The target is a DNA glycosylase/AP lyase H2TH DNA-binding domain-containing protein from Bacillota.

Target sequence: MLDKARSKIDPLSDKFDFEYFKSLYSEEEKKISIKEFLATKQRIPGLGNGVLQDILFIAKIHPRRKMGTLSKEEFFALYTCVKNTLKEMTDKGGRDTEKDLFGNNGGYCTKLSAKTINDPCKVCEGNIIKEAYMGGNIYYCPNCQKK

Starting nanobody, numbered sequentially along the chain: DVQLVESGGGLVQAGGSLRLSCAASGFTFRNDIMYWGRQAPGKGREWVSGIRAYTGKTAYASSVKGRFTISRDNAKNTLYLQMNNLKPEDTALYYCVKSLIDTFLSDEELLLASYWGQGTQVTVSS

Backbone model:
């Protein structure tokens, strides 16, 4: 595959705007899942498996959802959630499920993680699902996050 | 399909009141943050008021705070806006808005990450 985006733009940078985010998506990505799009090929530096859980919960998109099924509005919502959630996590010193070099937990309270799996969904009060997918665990609310 | 149908608009004298309604269908209404938005002649769309799912917490644009009251009836899938002490600058097409994101949004985010109804016209004469 020919990779035209040789320098990856930091998602916290103002240069990571909606036009840049759109440039990461082409017709060849229609069949891959949202998790695959966000978390592979280093398309979005710093966005790993633990980070994407909350992004997708806030955007109301299931991690297995195929990229080609997103409406224009849903695609913009995904971009917005990527930017805003990563900024919040960074501003708060990382997720509460991880430690810095000094052993301190991050201040960002995760919505979907191993810490919250036994809590009801904060939106619909339904059960959160944990399952293995693409080499890690995904957590999602099946009522709120539609495939 | 998501459907948002507004009603209750009309012509009213300054200082008067109107109550807008929005009948919602095609989604689980109670799970979503809902807004009223508006567009005055020659202006962009802006949010007016929002109401969260479950908690019922509300937010208001500064221009309408204290005069407008948003509410929802989840059993009837209906969103309401009570508008009191109307002013000529409140003249606009008013829209029911379903957010796609589980947090309150800026005007630009709401415009692009939401579904909007067709609107109901409110005209306030001096």
């Amino acid at each position: 595959m020919l990779d035209k985006a040789r320098s990856k733009i930091d998602p916290l940078s103002d240069k990571f705007d909606f036009e840049y985010f759109k440039s990461l998506y082409s017709e060849e990505e229609k069949k891959i899942s949202i998790k695959e799009f966000l978390a592979t090929k280093q398309r979005i530096p710093g966005l790993g498996n633990g980070v994407l859980q909350d992004i997708l919960f806030i955007a109301k998109i299931h991690p297995r959802r195929k990229m080609g099924t997103l409406s224009k509005e849903e695609f913009f919502a995904l971009y917005t959630c990527v930017k805003n959630t990563l900024k919040e996590m960074t501003d708060k010193g990382g997720r509460d499920t991880e430690k810095d070099l000094f052993g301190n937990n991050g201040g960002y309270c995760t919505k979907l993680s191993a810490k919250t799996i036994n809590d009801p969904c904060k939106v619909c009060e339904g059960n959160i699902i944990k399952e293995a997918y693409m080499g890690g665990n995904i957590y999602y609310c099946p009522n709120c996050q539609k495939k | 399909d998501v459907q948002l149908v507004e009603s209750g608009g009309g012509l009213v004298q300054a200082g008067g009141s109107l109550r807008l309604s929005c009948a919602a269908s095609g989604f689980t209404f109670r799970n979503d943050i809902m807004y009223w938005g508006r567009q005055a002649p020659g202006k962009g769309r802006e949010w007016v008021s929002g109401i969260r799912a479950y908690t019922g917490k509300t937010a208001y644009a500064s221009s309408v705070k204290g005069r407008f009251t948003i509410s929802r009836d989840n059993a009837k899938n209906t969103l309401y806006l009570q508008m009191n002490n109307l002013k000529p600058e409140d003249t606009a097409l008013y829209y029911c808005v379903k957010s796609l994101i589980d947090t309150f949004l800026s005007d630009e985010e709401l415009l692009l990450a939401s579904y909007w109804g067709q609107g109901t016209q409110v005209t306030v004469s001096s």

Every structure and every change in binding described here is a computational prediction, and none has been observed at the bench.

The first mutant, D102W in the nanobody's CDR3, comes out behind the starting design in the prediction. D102 makes a main-chain hydrogen bond with the backbone of I58, in a target helix. In principle tryptophan could make the same bond, but the mutant cannot be placed on the target with confidence, so its contacts are unknown. A large indole may simply be hard to accommodate where the two backbones come so close. We stay with the starting design.

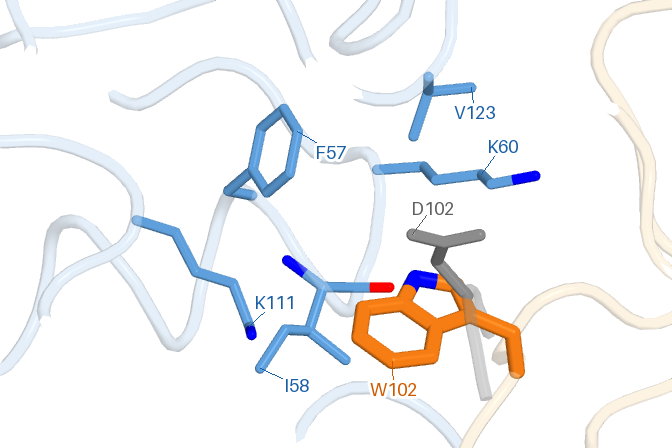
D102W laid onto the earlier design's pose near target F57, I58 and K60, with the old side chain in gray, the new one in orange and the target's residues in blue. Throughout, dashed lines are the polar contacts of just the one model drawn; the discussion ignores those that don't recur across predictions.

The next mutant combines D32Q in CDR1 with Y54S in CDR2, and predicted binding is weaker. In the starting design, D32 forms a salt bridge with target K60, while Y54 lies against the target loop at V123 and C124 and hydrogen bonds to the V123 backbone. Glutamine has no charge to offer the lysine, and serine has little of tyrosine's reach. Either loss could matter, but the mutations come together and the modelled pose is unreliable, so we cannot divide the blame. Neither is kept.

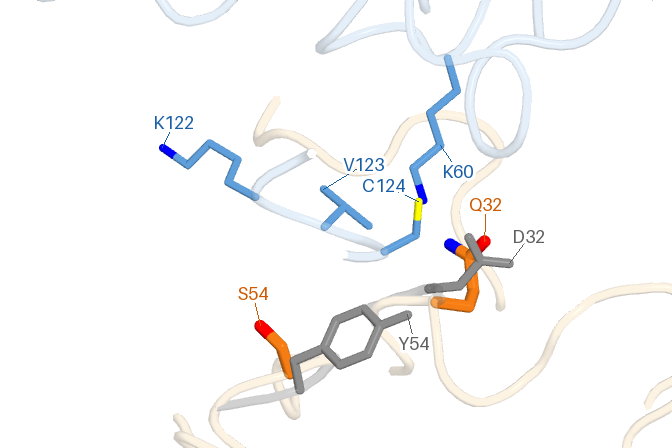
Y54S and D32Q laid onto the earlier design's pose, with target K60, K122, V123 and C124.

T103M, in CDR3, is predicted to improve binding. The threonine has no consistent contact with the target, whereas methionine reaches both I58 and N84, on separate helical stretches. Its long, flexible, nonpolar side chain probably covers surface that threonine is too short to touch. This mutant becomes the running best.

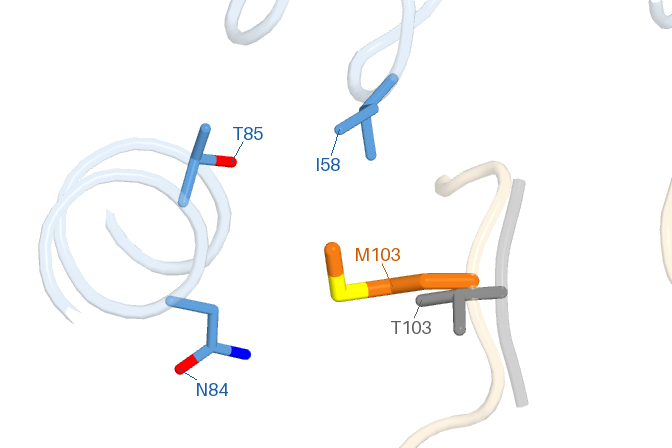
T103M, with target I58, N84 and T85.

With A113Y, also in CDR3, the mutant scores far below the running best. A113 sits against target A77, methyl group to methyl group, which suggests a close approach to the helix. The tyrosine version gives no trustworthy pose. The simplest reading is that there is no room for a ring here, and we keep the alanine.

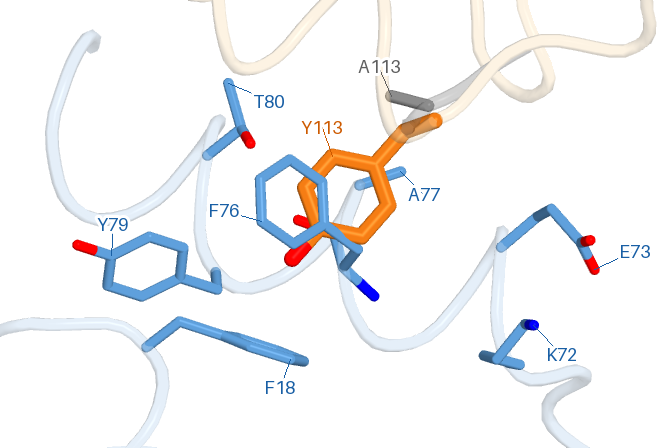
A113Y laid onto the earlier design's pose, with target E73, F76, A77 and T80.

M103I is predicted to bind much more weakly than the running best. Methionine's contacts with target I58 and N84 are given up for a complex whose geometry is uncertain. Both residues are hydrophobic and similar in volume, so shape is the likelier issue: isoleucine is shorter and carries its bulk near the backbone. Branching alone is not a full explanation, since the original threonine is branched too and still allows a defined interface. M103 stays.

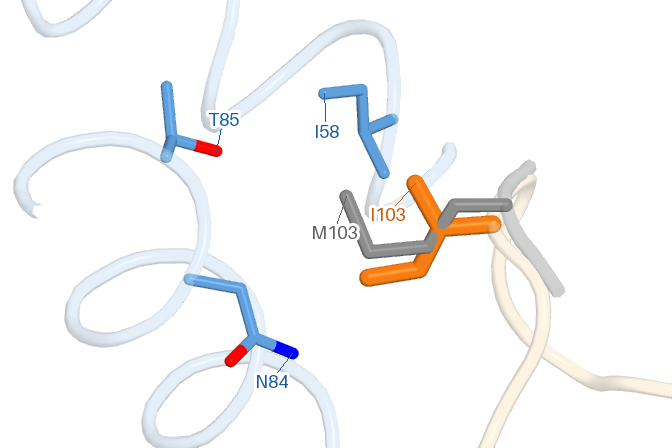
M103I, with target I58, N84 and T85.

Two CDR3 mutations, I101V and L112R, together come out ahead in the prediction. I101 rests on target I58, A77, T80 and C81; valine lets go of T80 but holds the rest of this largely nonpolar patch. At position 112, leucine contacts target F76, and arginine keeps that contact while extending to F18. Arginine can suit aromatic surfaces, with a long aliphatic stem and a flat, charged tip that can lie against a ring. That added reach is a plausible source of the gain, though neither mutation is tested alone. Both go into the running best.

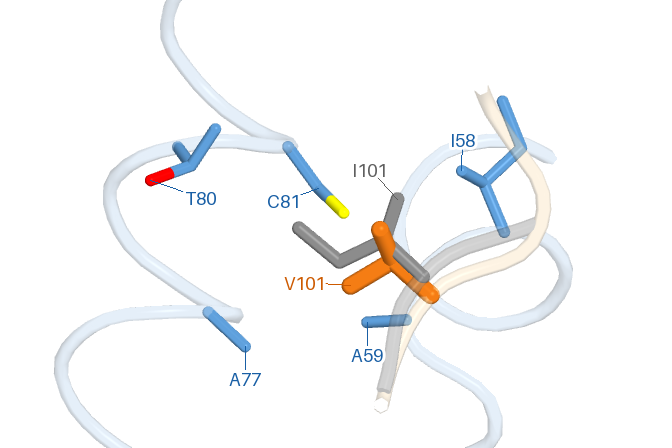
I101V, with target I58, A77, T80 and C81.

Pairing N31L in CDR1 with Y54G in CDR2 makes predicted binding stronger. N31 hydrogen bonds to target K60 through the backbone and touches V123. Leucine preserves both and adds C124, presenting a nonpolar side chain to a nonpolar part of the loop. Y54, which in the running best lies along target K122, V123 and E125 and hydrogen bonds to E125, becomes a glycine that only grazes K122 and V123. So the tyrosine is dispensable, at least alongside L31, although we cannot say whether removing it helps or is merely tolerated. Both mutations are carried forward.

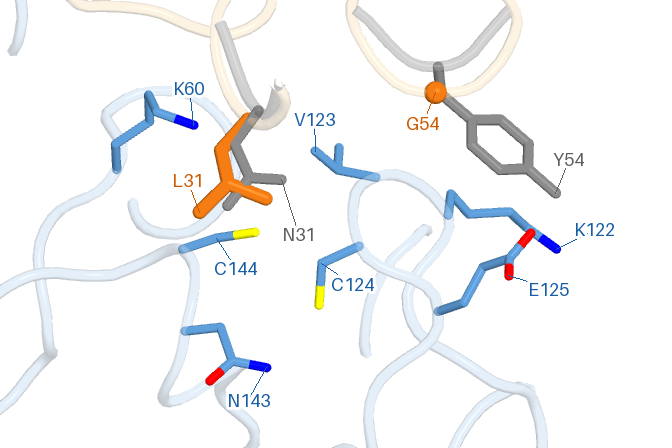
N31L and Y54G, with target K60, K122, V123, C124 and E125.

The CDR3 mutant L111E scores above the running best. Neither leucine nor glutamate makes a persistent contact with the target, so the contacts do not explain this result. Swapping a greasy side chain for a charged one might favor the loop's bound conformation or suit a position facing solvent, but that is conjecture. E111 joins the running best.

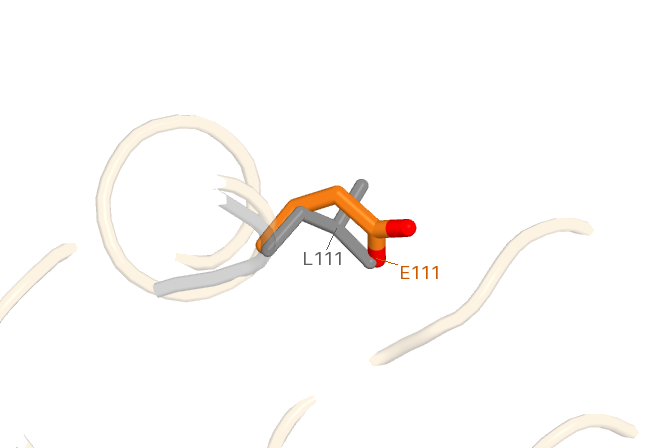
L111E, with no target residue close enough to be drawn.

L31E, in CDR1, is predicted to impair binding severely. The backbone hydrogen bond to target K60 survives, as does the contact with V123, but the contact with C124 goes. Although the lysine is close, glutamate forms no salt bridge with it. The likely cost is a carboxylate set against a nonpolar patch, right beside the nanobody's own negatively charged D32. We keep the leucine.

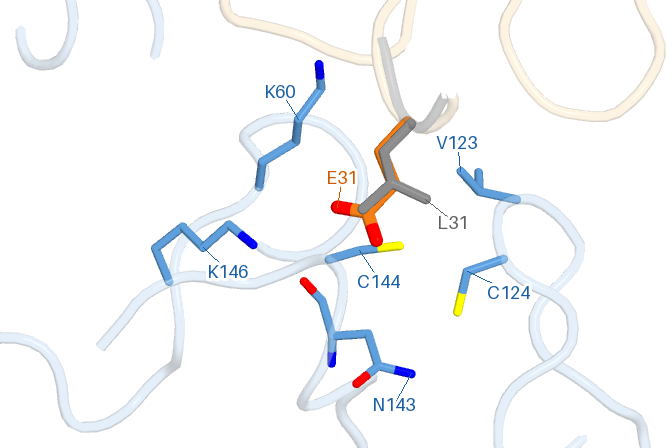
L31E, with target K60, V123 and C124.

For L100I, in CDR3, predicted binding is weaker than for the running best. Leucine lies against target E73 and E74, and isoleucine keeps both and picks up A77. Locally that looks like a gain, but elsewhere the nanobody's V101 loses target I58 and its Y115 loses target E73. Moving the branch closer to the backbone seems to shift how CDR3 sits, at a greater cost than the new contact repays. L100 is retained.

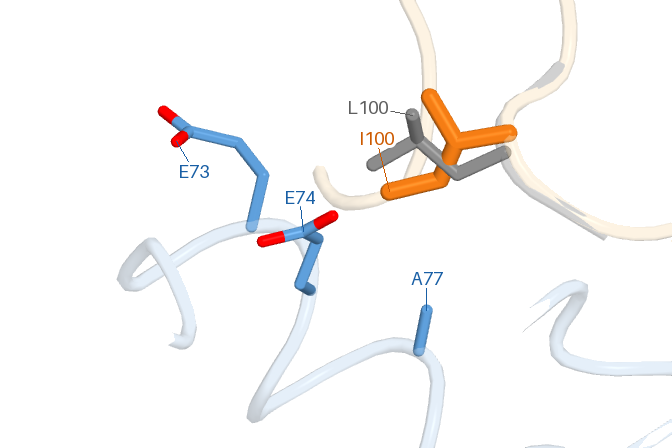
L100I, with target E73, E74 and A77.

The double CDR3 mutant L100A and L105Q comes out far behind in the prediction. Alanine is probably too short to replace leucine along the aliphatic parts of target E73 and E74. L105 only brushes target T80 and N84, though glutamine could also disturb the nanobody loop itself. With no dependable pose and both mutations made at once, neither explanation can be singled out. The running best is unchanged.

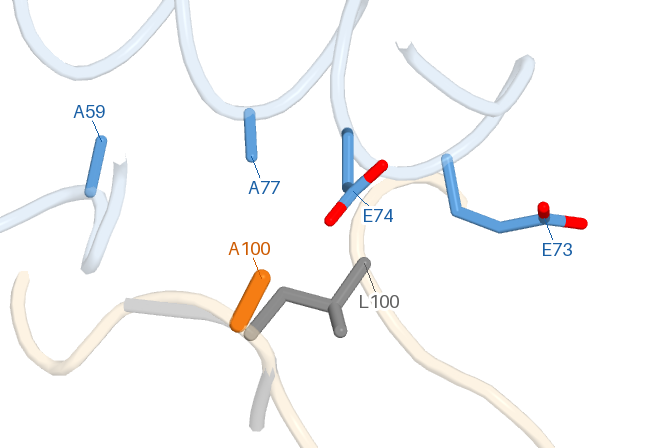
L100A, with target E73, E74 and A77.

L31Q, in CDR1, scores below the running best. Glutamine reproduces leucine's contacts: the backbone hydrogen bond to target K60 and the packing against V123 and C124. The visible losses are in CDR3, where L100 leaves target E74 and Y115 leaves target E73, hinting at a small shift of the whole nanobody. Taken with L31E, this suggests that the site prefers a nonpolar side chain and tolerates a neutral amide better than a negative charge. Leucine remains.

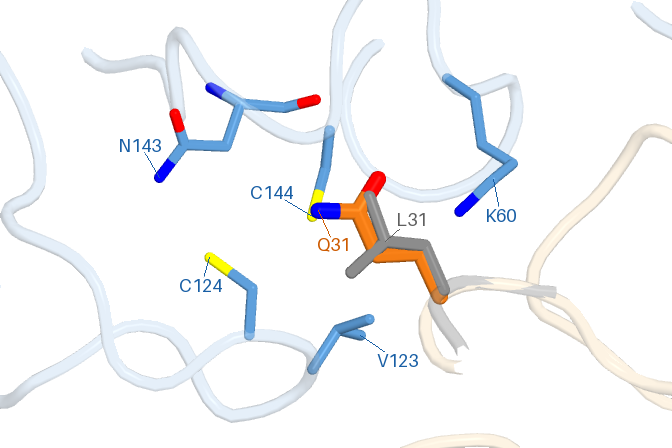
L31Q, with target K60, V123 and C124.

The mutant carrying D32Y in CDR1 and R112Y in CDR3 is predicted to bind more weakly. Y32 still touches target K60, but the salt bridge is gone. Y112 keeps target F76 without reaching F18, so an aromatic ring does not automatically make the best partner for these phenylalanines. The nanobody's L100 also loses target E74. Each mutation gives something up, and we cannot tell which matters more. Both are dropped.

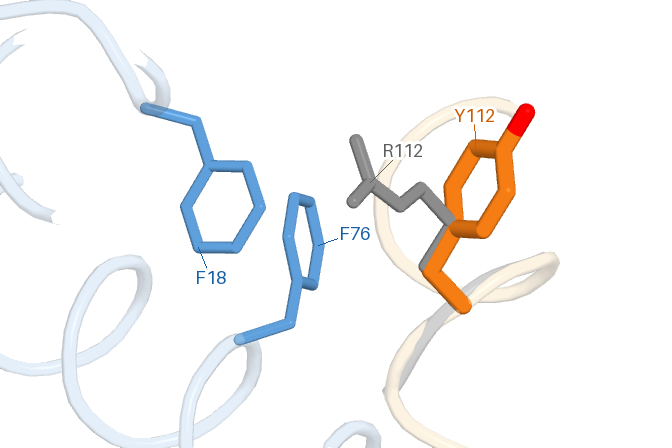
R112Y, with target F18 and F76.

D102Q and R112Q, both in CDR3, leave predicted binding much weaker. Q102 retains aspartate's main-chain hydrogen bond and packing with target I58, and even adds a contact with K60. Q112, like leucine and tyrosine before it, touches target F76 but not F18. Losing F18 may contribute, as may removing the negative charge from position 102 near the target's lysine, but the contacts alone do not account for so large a drop. We keep D102 and R112.

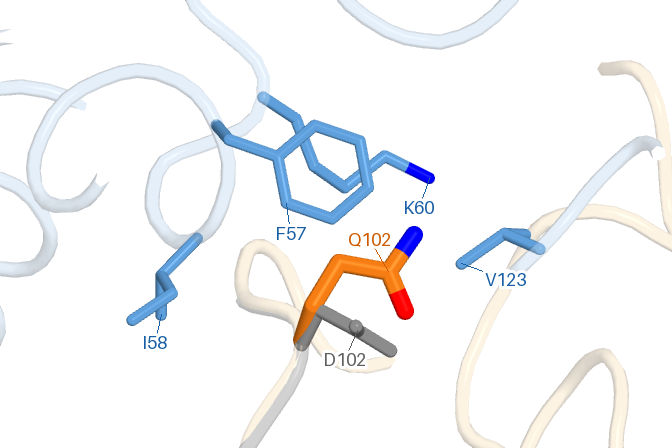
D102Q, with target F57, I58, K60 and V123.

Combining A53G in CDR2 with L100I in CDR3 puts the mutant far behind the running best in the prediction. A53 makes only glancing contact with target V123, and glycine makes none that lasts. I100 behaves as it does alone, gaining target A77 while V101 loses target I58 and Y115 loses target E73. Because L100I alone is less damaging on the same background, A53G appears to add a penalty of its own. Perhaps a glycine next to G54 leaves CDR2 too flexible. Neither mutation is kept.

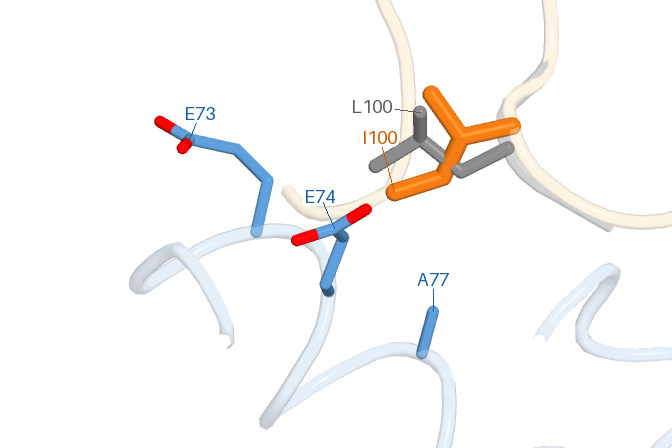
L100I, with target E73, E74 and A77.

The best design overall is therefore the one reached with L111E, carrying N31L, Y54G, I101V, T103M, L111E and L112R. It is predicted to bind much more tightly than the starting nanobody, and its interface is modelled with confidence.

Final sequence: DVQLVESGGGLVQAGGSLRLSCAASGFTFRLDIMYWGRQAPGKGREWVSGIRAGTGKTAYASSVKGRFTISRDNAKNTLYLQMNNLKPEDTALYYCVKSLVDMFLSDEELERASYWGQGTQVTVSS

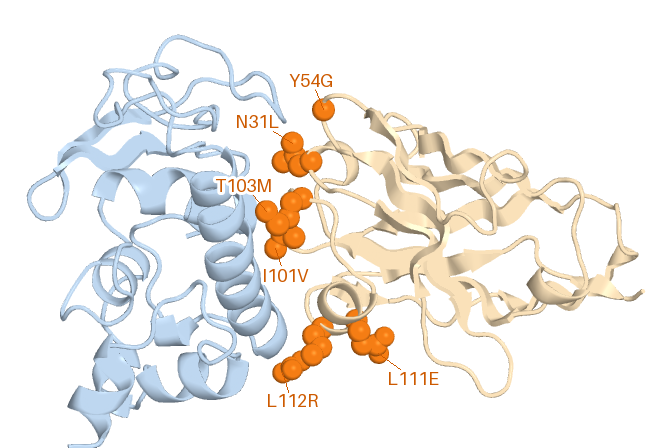
The whole final complex, with the target in pale blue, the nanobody in pale orange and the side chains that differ from the start as orange spheres.

What the predictions favor against this target is a CDR3 closely fitted to its helices. The nanobody's L100 lies on target E73 and E74, V101 on I58, A77 and C81, and a long, flexible M103 on I58 and N84. Position 113 seems to need a small side chain opposite target A77, and arginine is the only residue tried at 112 that reaches both target F18 and F76. D102 supplies the main-chain hydrogen bond to target I58 and is best left as aspartate on present evidence. E109, against target T80 and N84, and Y115, against E73, complete this surface but are never varied. Glutamate is preferred to leucine at 111, without any steady contact to explain it.

In CDR1, the predictions favor a nonpolar leucine at 31 against target V123 and C124, and an aspartate at 32 to pair with K60, though D32 is only ever changed in double mutants. CDR2 can do without its tyrosine at 54 when L31 is present, but appears to benefit from keeping A53. The things to avoid are bulky rings at 102 and 113, isoleucine at 100 or 103, and glutamine or especially glutamate at 31. An extra local contact is no guarantee of stronger predicted binding, particularly when it comes with losses elsewhere in the interface.